Side-chain swaps in a nanobody against a polymerase beta nucleotidyltransferase domain

The target is a polymerase beta nucleotidyltransferase domain-containing protein from Bacillota.

Target sequence: MNFGLKDEDLDELNNLFGRYPEVEKVIIFGSRAMGNYKKGSDVDLAITGKEVTQETINQINYWLNEESSMPYFFDVIQYEQISNESLKQHIEENGYSLPLY

Starting nanobody, numbered sequentially along its chain: QVQLVESGGGSVQAGGSLRLSCAASGNISSIFTLGWFRQAPGKEREGVAALLIPTGTTYYADSVKGRFTVSLDNAKNTVYLQMNSLKPEDTALYYCAAALFPLSFAWSAGGFYDYWGQGTQVTVSA

In silico complex, binder last:
Amino acid sequence: MNFGLKDEDLDELNNLFGRYPEVEKVIIFGSRAMGNYKKGSDVDLAITGKEVTQETINQINYWLNEESSMPYFFDVIQYEQISNESLKQHIEENGYSLPLY
Amino acid sequence: QVQLVESGGGSVQAGGSLRLSCAASGNISSIFTLGWFRQAPGKEREGVAALLIPTGTTYYADSVKGRFTVSLDNAKNTVYLQMNSLKPEDTALYYCAAALFPLSFAWSAGGFYDYWGQGTQVTVSA
Repeated sequence: MNFGLKDEDLDELNNLFGRYPEVEKVIIFGSRAMGNYKKGSDVDLAITGKEVTQETINQINYWLNEESSMPYFFDVIQYEQISNESLKQHIEENGYSLPLY
Repeated sequence: QVQLVESGGGSVQAGGSLRLSCAASGNISSIFTLGWFRQAPGKEREGVAALLIPTGTTYYADSVKGRFTVSLDNAKNTVYLQMNSLKPEDTALYYCAAALFPLSFAWSAGGFYDYWGQGTQVTVSA
């Protein structure tokens, strides 16, 4: 399952996340994980890791949305900071871990 | 904490227009979705419109597309719902809601919203 992403997109994500050893998992969720995405759908990512910081999240958001040539808008959140129980449940029930190197 | 205060409700004849306002205050930098919901007596609350921050992407229920417009005034931290061509079926208590995540996948699902206003009544007579 590729979530409407190209192999090149998945490779770029792996290269980015490989620069952050504090990232333990990257979970794709939302419409792309549910399979009901549209051409313009955001890519929703939840990042886990006990050493992940707000700076980690800010840098990843910046790279994905400002530096990358990928034609998507990315919504990146730290899983451990989610307070909304419906969002947590959605990620747990519908999310998929992306393979990281 | 975020506080949301709706205003602009009232009574109009079918075919009329109203503009609802929702002023946001408190920790507003954490808001990524602003939504409008409505609930008619004896019915479940339903999503009407939503706006994502910072992209400005909007969503509408099919029943209001072309008649309702959601917009944001960043300087006033106020989201608006312009309601044109109102029908008796639009009669409801209208709520403003805010979420701490961009809810593109779930904009109409109230459980994903973290803060709610008290509601403002809209009544459309035949």

All structures and effects described here are unverified predictions from a structural model.

Problem: What's the verdict on F101Y/S104Y/F105Y/F112S?

Solution: Very unfavourable, with far weaker predicted binding. The model finds no reliable placement for the nanobody. These CDR3 swaps alter three phenylalanines that rest against the target: F101 on a patch including F29, I77 and L87, F105 around F29 to S31, and F112 on S86, L87 and H90. Added polarity may spoil that packing, but no single swap can be blamed.

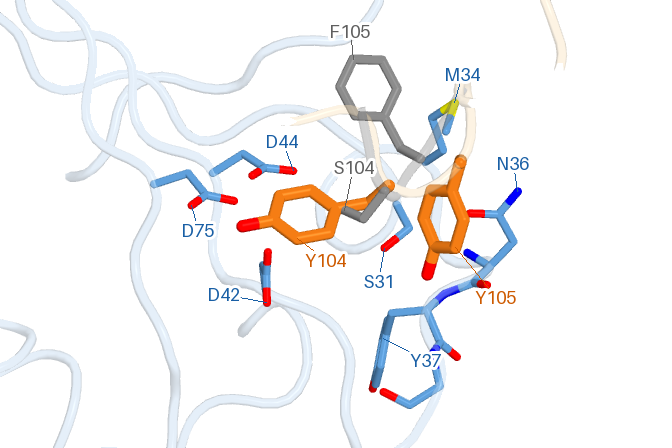
F105Y and S104Y overlaid on the earlier pose near target S31, M34 and D42, with old side chains gray, new ones orange and target residues blue. Throughout, dashed lines are the polar contacts of just the one model drawn; the discussion ignores those that don't recur across predictions.

Problem: Could you tell me whether Y113S makes the nanobody a weaker binder?

Solution: Yes, much weaker in the prediction, with no dependable pose. Y113 in CDR3 only grazes target N84, so contacts don't explain the loss. Its ring may support the loop's shape.

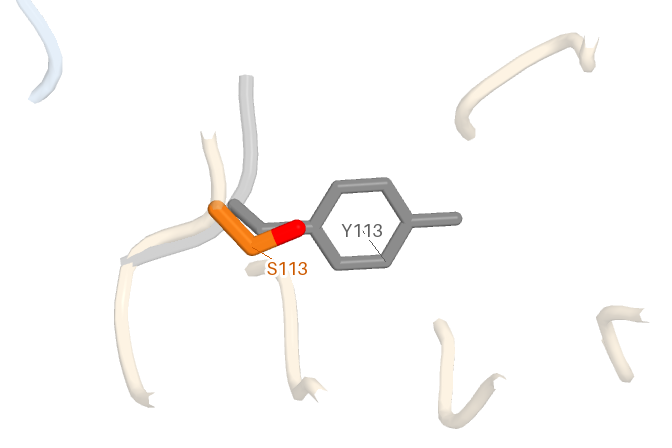
Y113S overlaid on the earlier pose, with no target residue close enough to draw.

Problem: Is the G111P variant likely to gain or lose affinity?

Solution: Likely to gain, and it becomes the incumbent. Glycine and proline at this CDR3 position both make backbone hydrogen bonds to target N84 and S86. Proline restricts backbone motion, so it may hold the loop ready for those bonds.

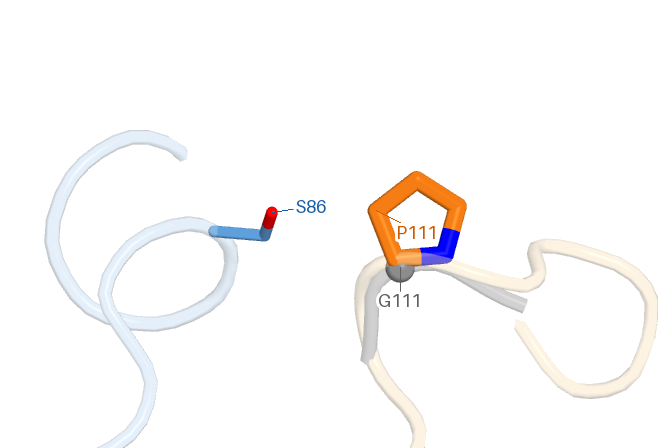
G111P beside target S86.

Problem: Is binding lower or higher after P54R?

Solution: Neither; predicted binding is essentially the same, so P54 stays. In CDR2, proline lies against target F73, whereas arginine forms a salt bridge with target D75 and a hydrogen bond to the backbone of target F74. The new bonds may only repay the lost packing and the cost of shedding water.

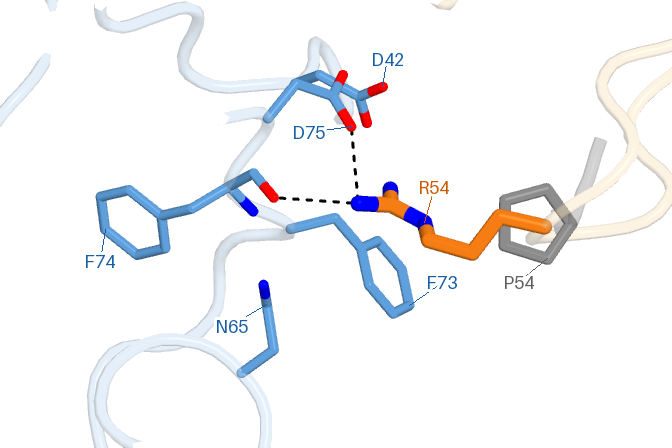
P54R with target F73, F74 and D75.

Problem: Before I order T55R/F101W/P102N/D114E, does it hurt binding?

Solution: No, it is predicted to help, and all four swaps enter the incumbent. R55 in CDR2 keeps threonine's contact with target F73 and adds a salt bridge to target D42. N102 still lies against target D75 and also hydrogen-bonds to D42.

The larger W101 retains target I77 and L87, trading F29, D44 and D75 for Q81 and I82. The longer E114 keeps the hydrogen bond to target N84 and now packs against it too. Engaging the acidic D42 is a plausible benefit, but the credit belongs to the group.

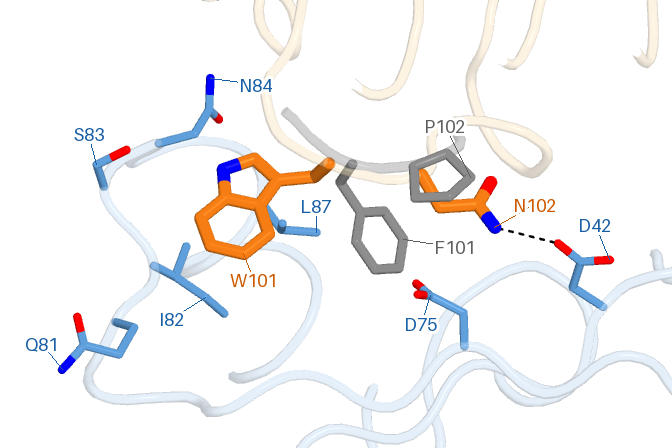
F101W and P102N with target D42, D75, Q81, I82 and L87.

Problem: Is F32R/R55E/F112Y/Y113D something I'd regret ordering?

Solution: Probably; predicted binding gets much worse, and the pose is uncertain. R55E puts a negative charge where the salt bridge to target D42 was, and Y113D removes a ring that seemed important earlier. The swaps at F112 and at F32, a CDR1 residue brushing target D75, may also contribute.

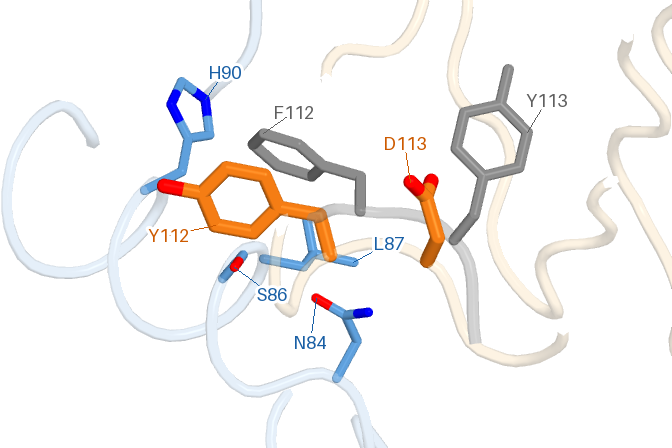
F112Y and Y113D overlaid on the earlier pose near target N84, S86, L87 and H90.

Problem: What's the verdict on L100Y/S104T/P111Q/Y113D?

Solution: Strongly unfavourable for predicted binding, with no convincing pose. In CDR3, L100 and S104 only skim target S83 and D42, respectively. Losing the rigid P111 and aromatic Y113 could unsettle the loop, though their effects cannot be separated.

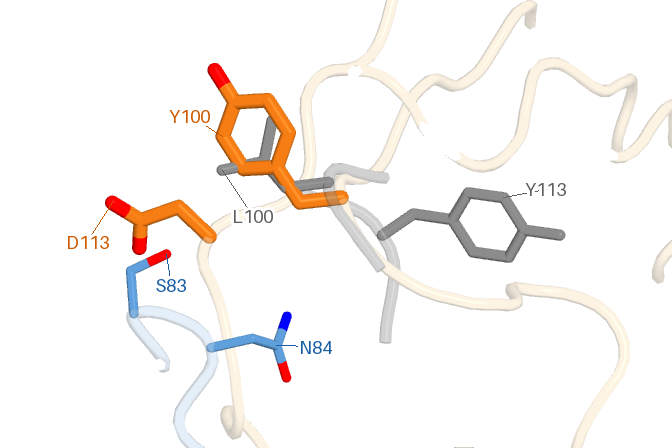
L100Y and Y113D overlaid on the earlier pose near target S83 and N84.

Problem: Would F32K/W101F/P111G/E114D make this a weaker binder?

Solution: Yes, weaker according to the model. K32 makes no lasting target contact, and the smaller F101 loses target Q81. The shorter D114 keeps its hydrogen bond to target N84 but not the packing. G111 keeps both backbone bonds, though it presumably loosens the loop.

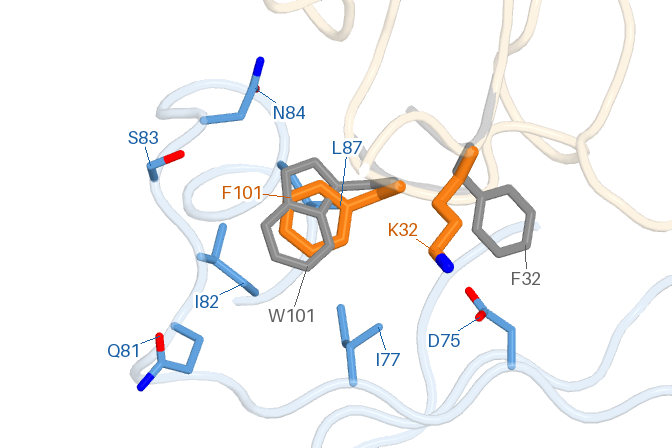
W101F and F32K with target D75, I77, Q81 and L87.

Problem: Is R55Y/W101F/F112Y/E114D likely to gain or lose affinity?

Solution: Likely to lose a great deal. Y55 gives up both the salt bridge to target D42 and the contact with target F73. F101 and D114 shed the same contacts as last round, while Y112 keeps those of phenylalanine. Losing arginine is a plausible cause, though it is not tested alone.

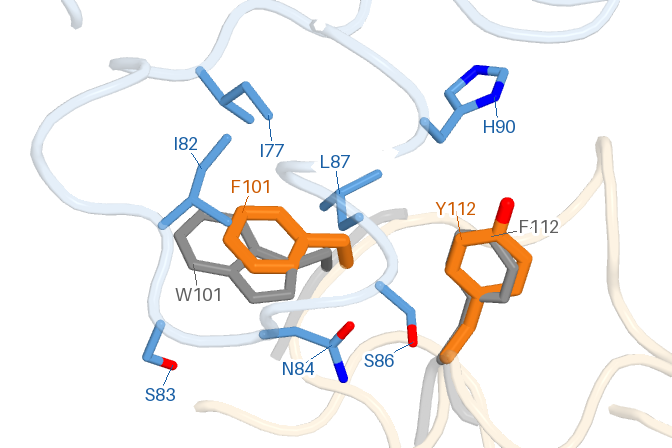
W101F and F112Y with target I77, I82, L87 and H90.

Problem: Is binding lower or higher after T57K/W101F/W107Y/P111N?

Solution: Far lower, as modelled. K57 in CDR2 gains only a glancing contact with target G40, and CDR3 position 107 has no steady contact before or after. N111 engages target S86 more closely but loses the backbone bond to N84. F101 misses target Q81, and the unchanged F105 slips off target F29, suggesting that the loop shifts.

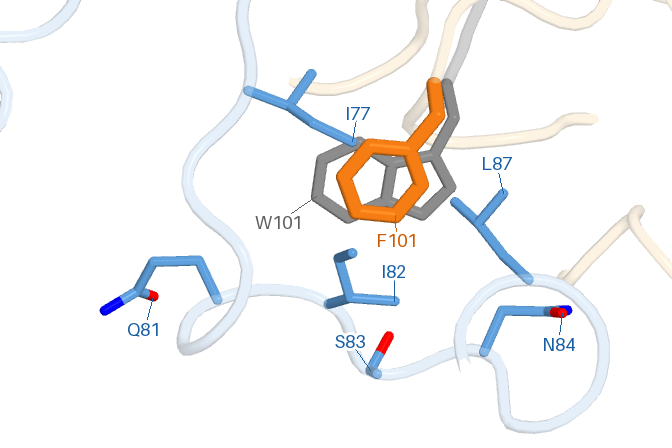
W101F with target I77, Q81, I82 and L87.

Problem: Before I order R55P/P111N/F112Q/E114D, does it hurt binding?

Solution: Yes, predicted binding suffers badly, and the model cannot settle on a pose. Proline cannot supply the charge that R55 offers target D42, and polar glutamine seems a poor substitute for the ring against target L87 and H90. Both other swaps alter residues bonded to target N84.

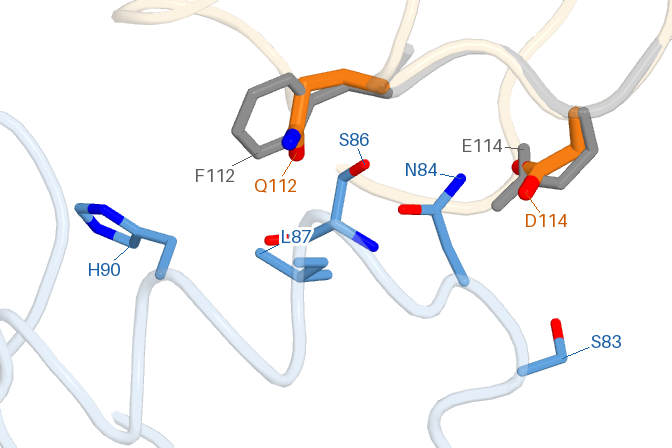
F112Q and E114D overlaid on the earlier pose near target N84, S86, L87 and H90.

Problem: Would I regret ordering F32M/N102S/F105D/Y113W?

Solution: Probably; computed binding is far worse, with no trustworthy pose. F105D puts a charge where a ring lay against target F29 and L87, and N102S shortens a partner of target D42. Either could be costly, and the effects of M32 and W113 remain unresolved.

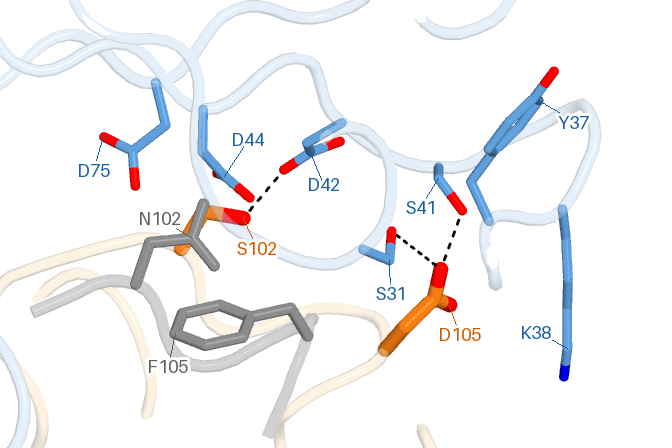
F105D and N102S with target S31, D42, D44 and D75.

Problem: What's the verdict on R55F/N102Y/F105L/E114S?

Solution: Very unfavourable in the model, which cannot place the nanobody with confidence. Both partners of target D42 become bulky aromatics, F105 loses its flat ring, and serine may be too short to reach target N84.

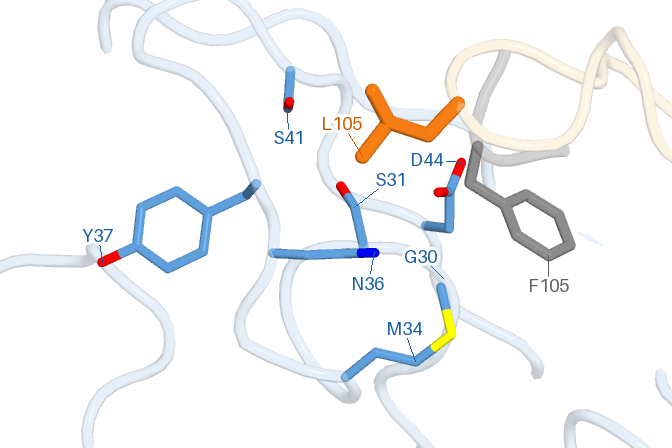
F105L overlaid on the earlier pose near target G30, S31 and M34.

Problem: Does F105T make the nanobody a weaker binder?

Solution: Yes, a far weaker predicted binder, lacking a reliable pose. F105 spans target F29, G30, S31, L87 and H90, and small, polar threonine probably cannot cover that surface. This swap alone shows how much the position matters in the model.

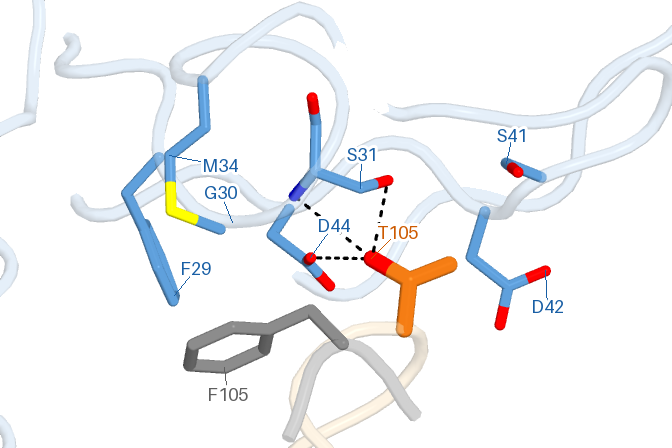
F105T with target F29, G30, S31 and M34.

Problem: Is F32I likely to gain or lose affinity?

Solution: Likely neither; predicted affinity holds, and the incumbent stays. Isoleucine gives up a faint contact with target D75, which apparently contributes little.

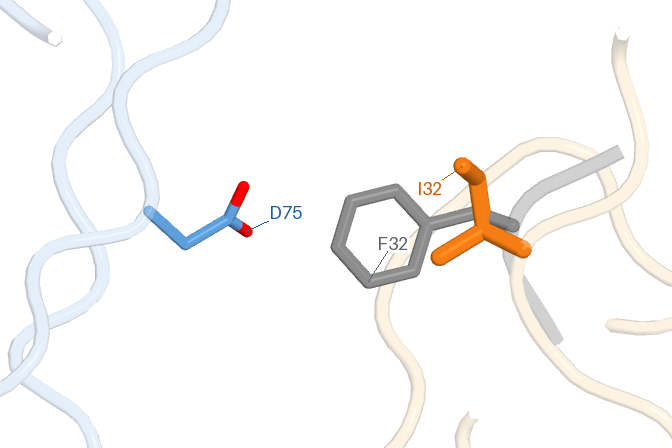
F32I near target D75.

Problem: Is binding lower or higher after P111G?

Solution: Lower in the prediction. Glycine keeps the backbone bond to target S86 but here loses the one to N84, and the nanobody's W101 leaves target Q81. Glycine made both bonds in earlier designs, so proline's advantage is probably steadiness.

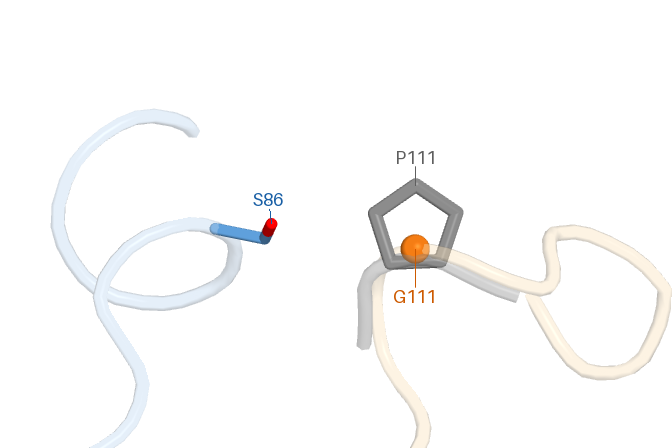
P111G beside target S86.

Problem: Before I order N102S, does it hurt binding?

Solution: Yes, predicted binding drops sharply. Asparagine hydrogen-bonds to target D42 and rests against D75, while serine scarcely reaches either. Polarity alone seems insufficient without the right length.

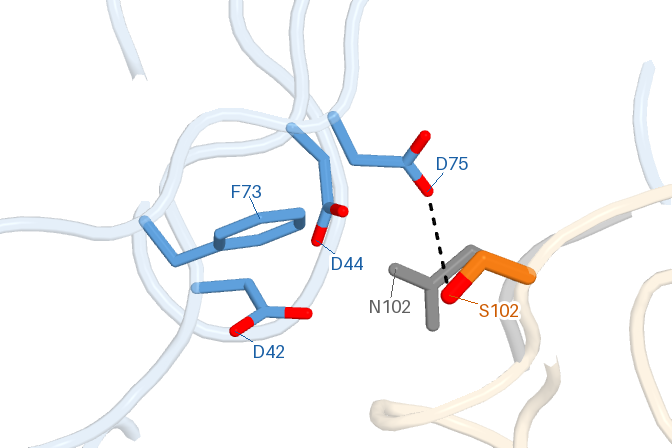
N102S with target D42 and D75.

Problem: Is F112I something I'd regret ordering?

Solution: Probably; predicted binding is much worse, and no clear pose emerges. Isoleucine is hydrophobic too, but its branched shape may fit poorly against target S86, L87 and H90, or disturb the backbone bond to N84.

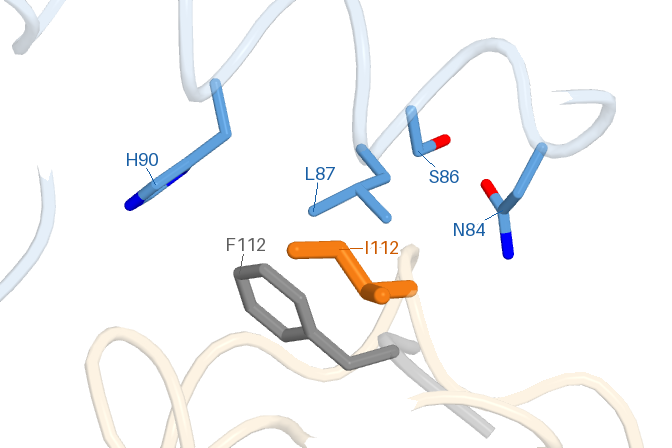
F112I overlaid on the earlier pose near target N84, S86, L87 and H90.

The best design is the incumbent from round five, carrying T55R/F101W/P102N/G111P/D114E. It is predicted to bind far better than the start, with moderate confidence in its interface.

Final sequence: QVQLVESGGGSVQAGGSLRLSCAASGNISSIFTLGWFRQAPGKEREGVAALLIPRGTTYYADSVKGRFTVSLDNAKNTVYLQMNSLKPEDTALYYCAAALWNLSFAWSAGPFYEYWGQGTQVTVSA

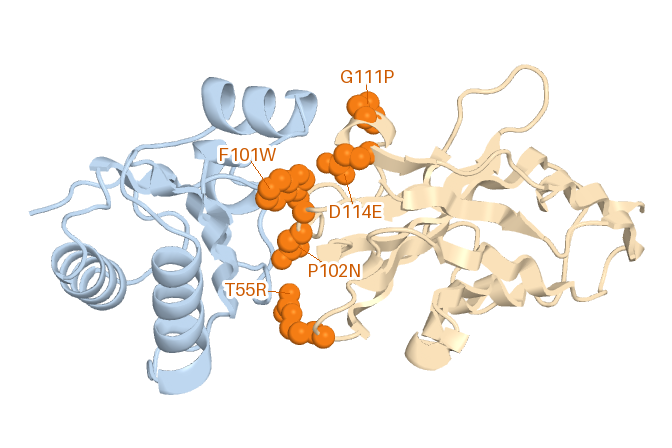
The final complex, with the target pale blue, the nanobody pale orange and changed side chains as orange spheres.

For this target, the predictions favour a steady CDR3 that presents aromatic rings around target L87. The nanobody's F105 covers target F29 to S31 and H90, its F112 lies on the helix bearing S86, L87 and H90, and its W101 reaches I77, Q81 and I82. Proline at 111 appears to secure backbone bonds to target N84 and S86, with E114 also engaging N84. The acidic target D42 is met by a positive charge, R55, and a hydrogen-bond donor of sufficient length, N102.

Single swaps give the firmest support to F105, F112, N102, P111 and Y113, the last despite its slight target contact. R55, W101 and E114 are supported only in combination, while positions 32 and 54 tolerate some change. The predictions argue against replacing the rings at 105, 112 or 113 with smaller side chains, shortening N102, loosening the loop at 111 and, less certainly, removing the positive charge facing target D42.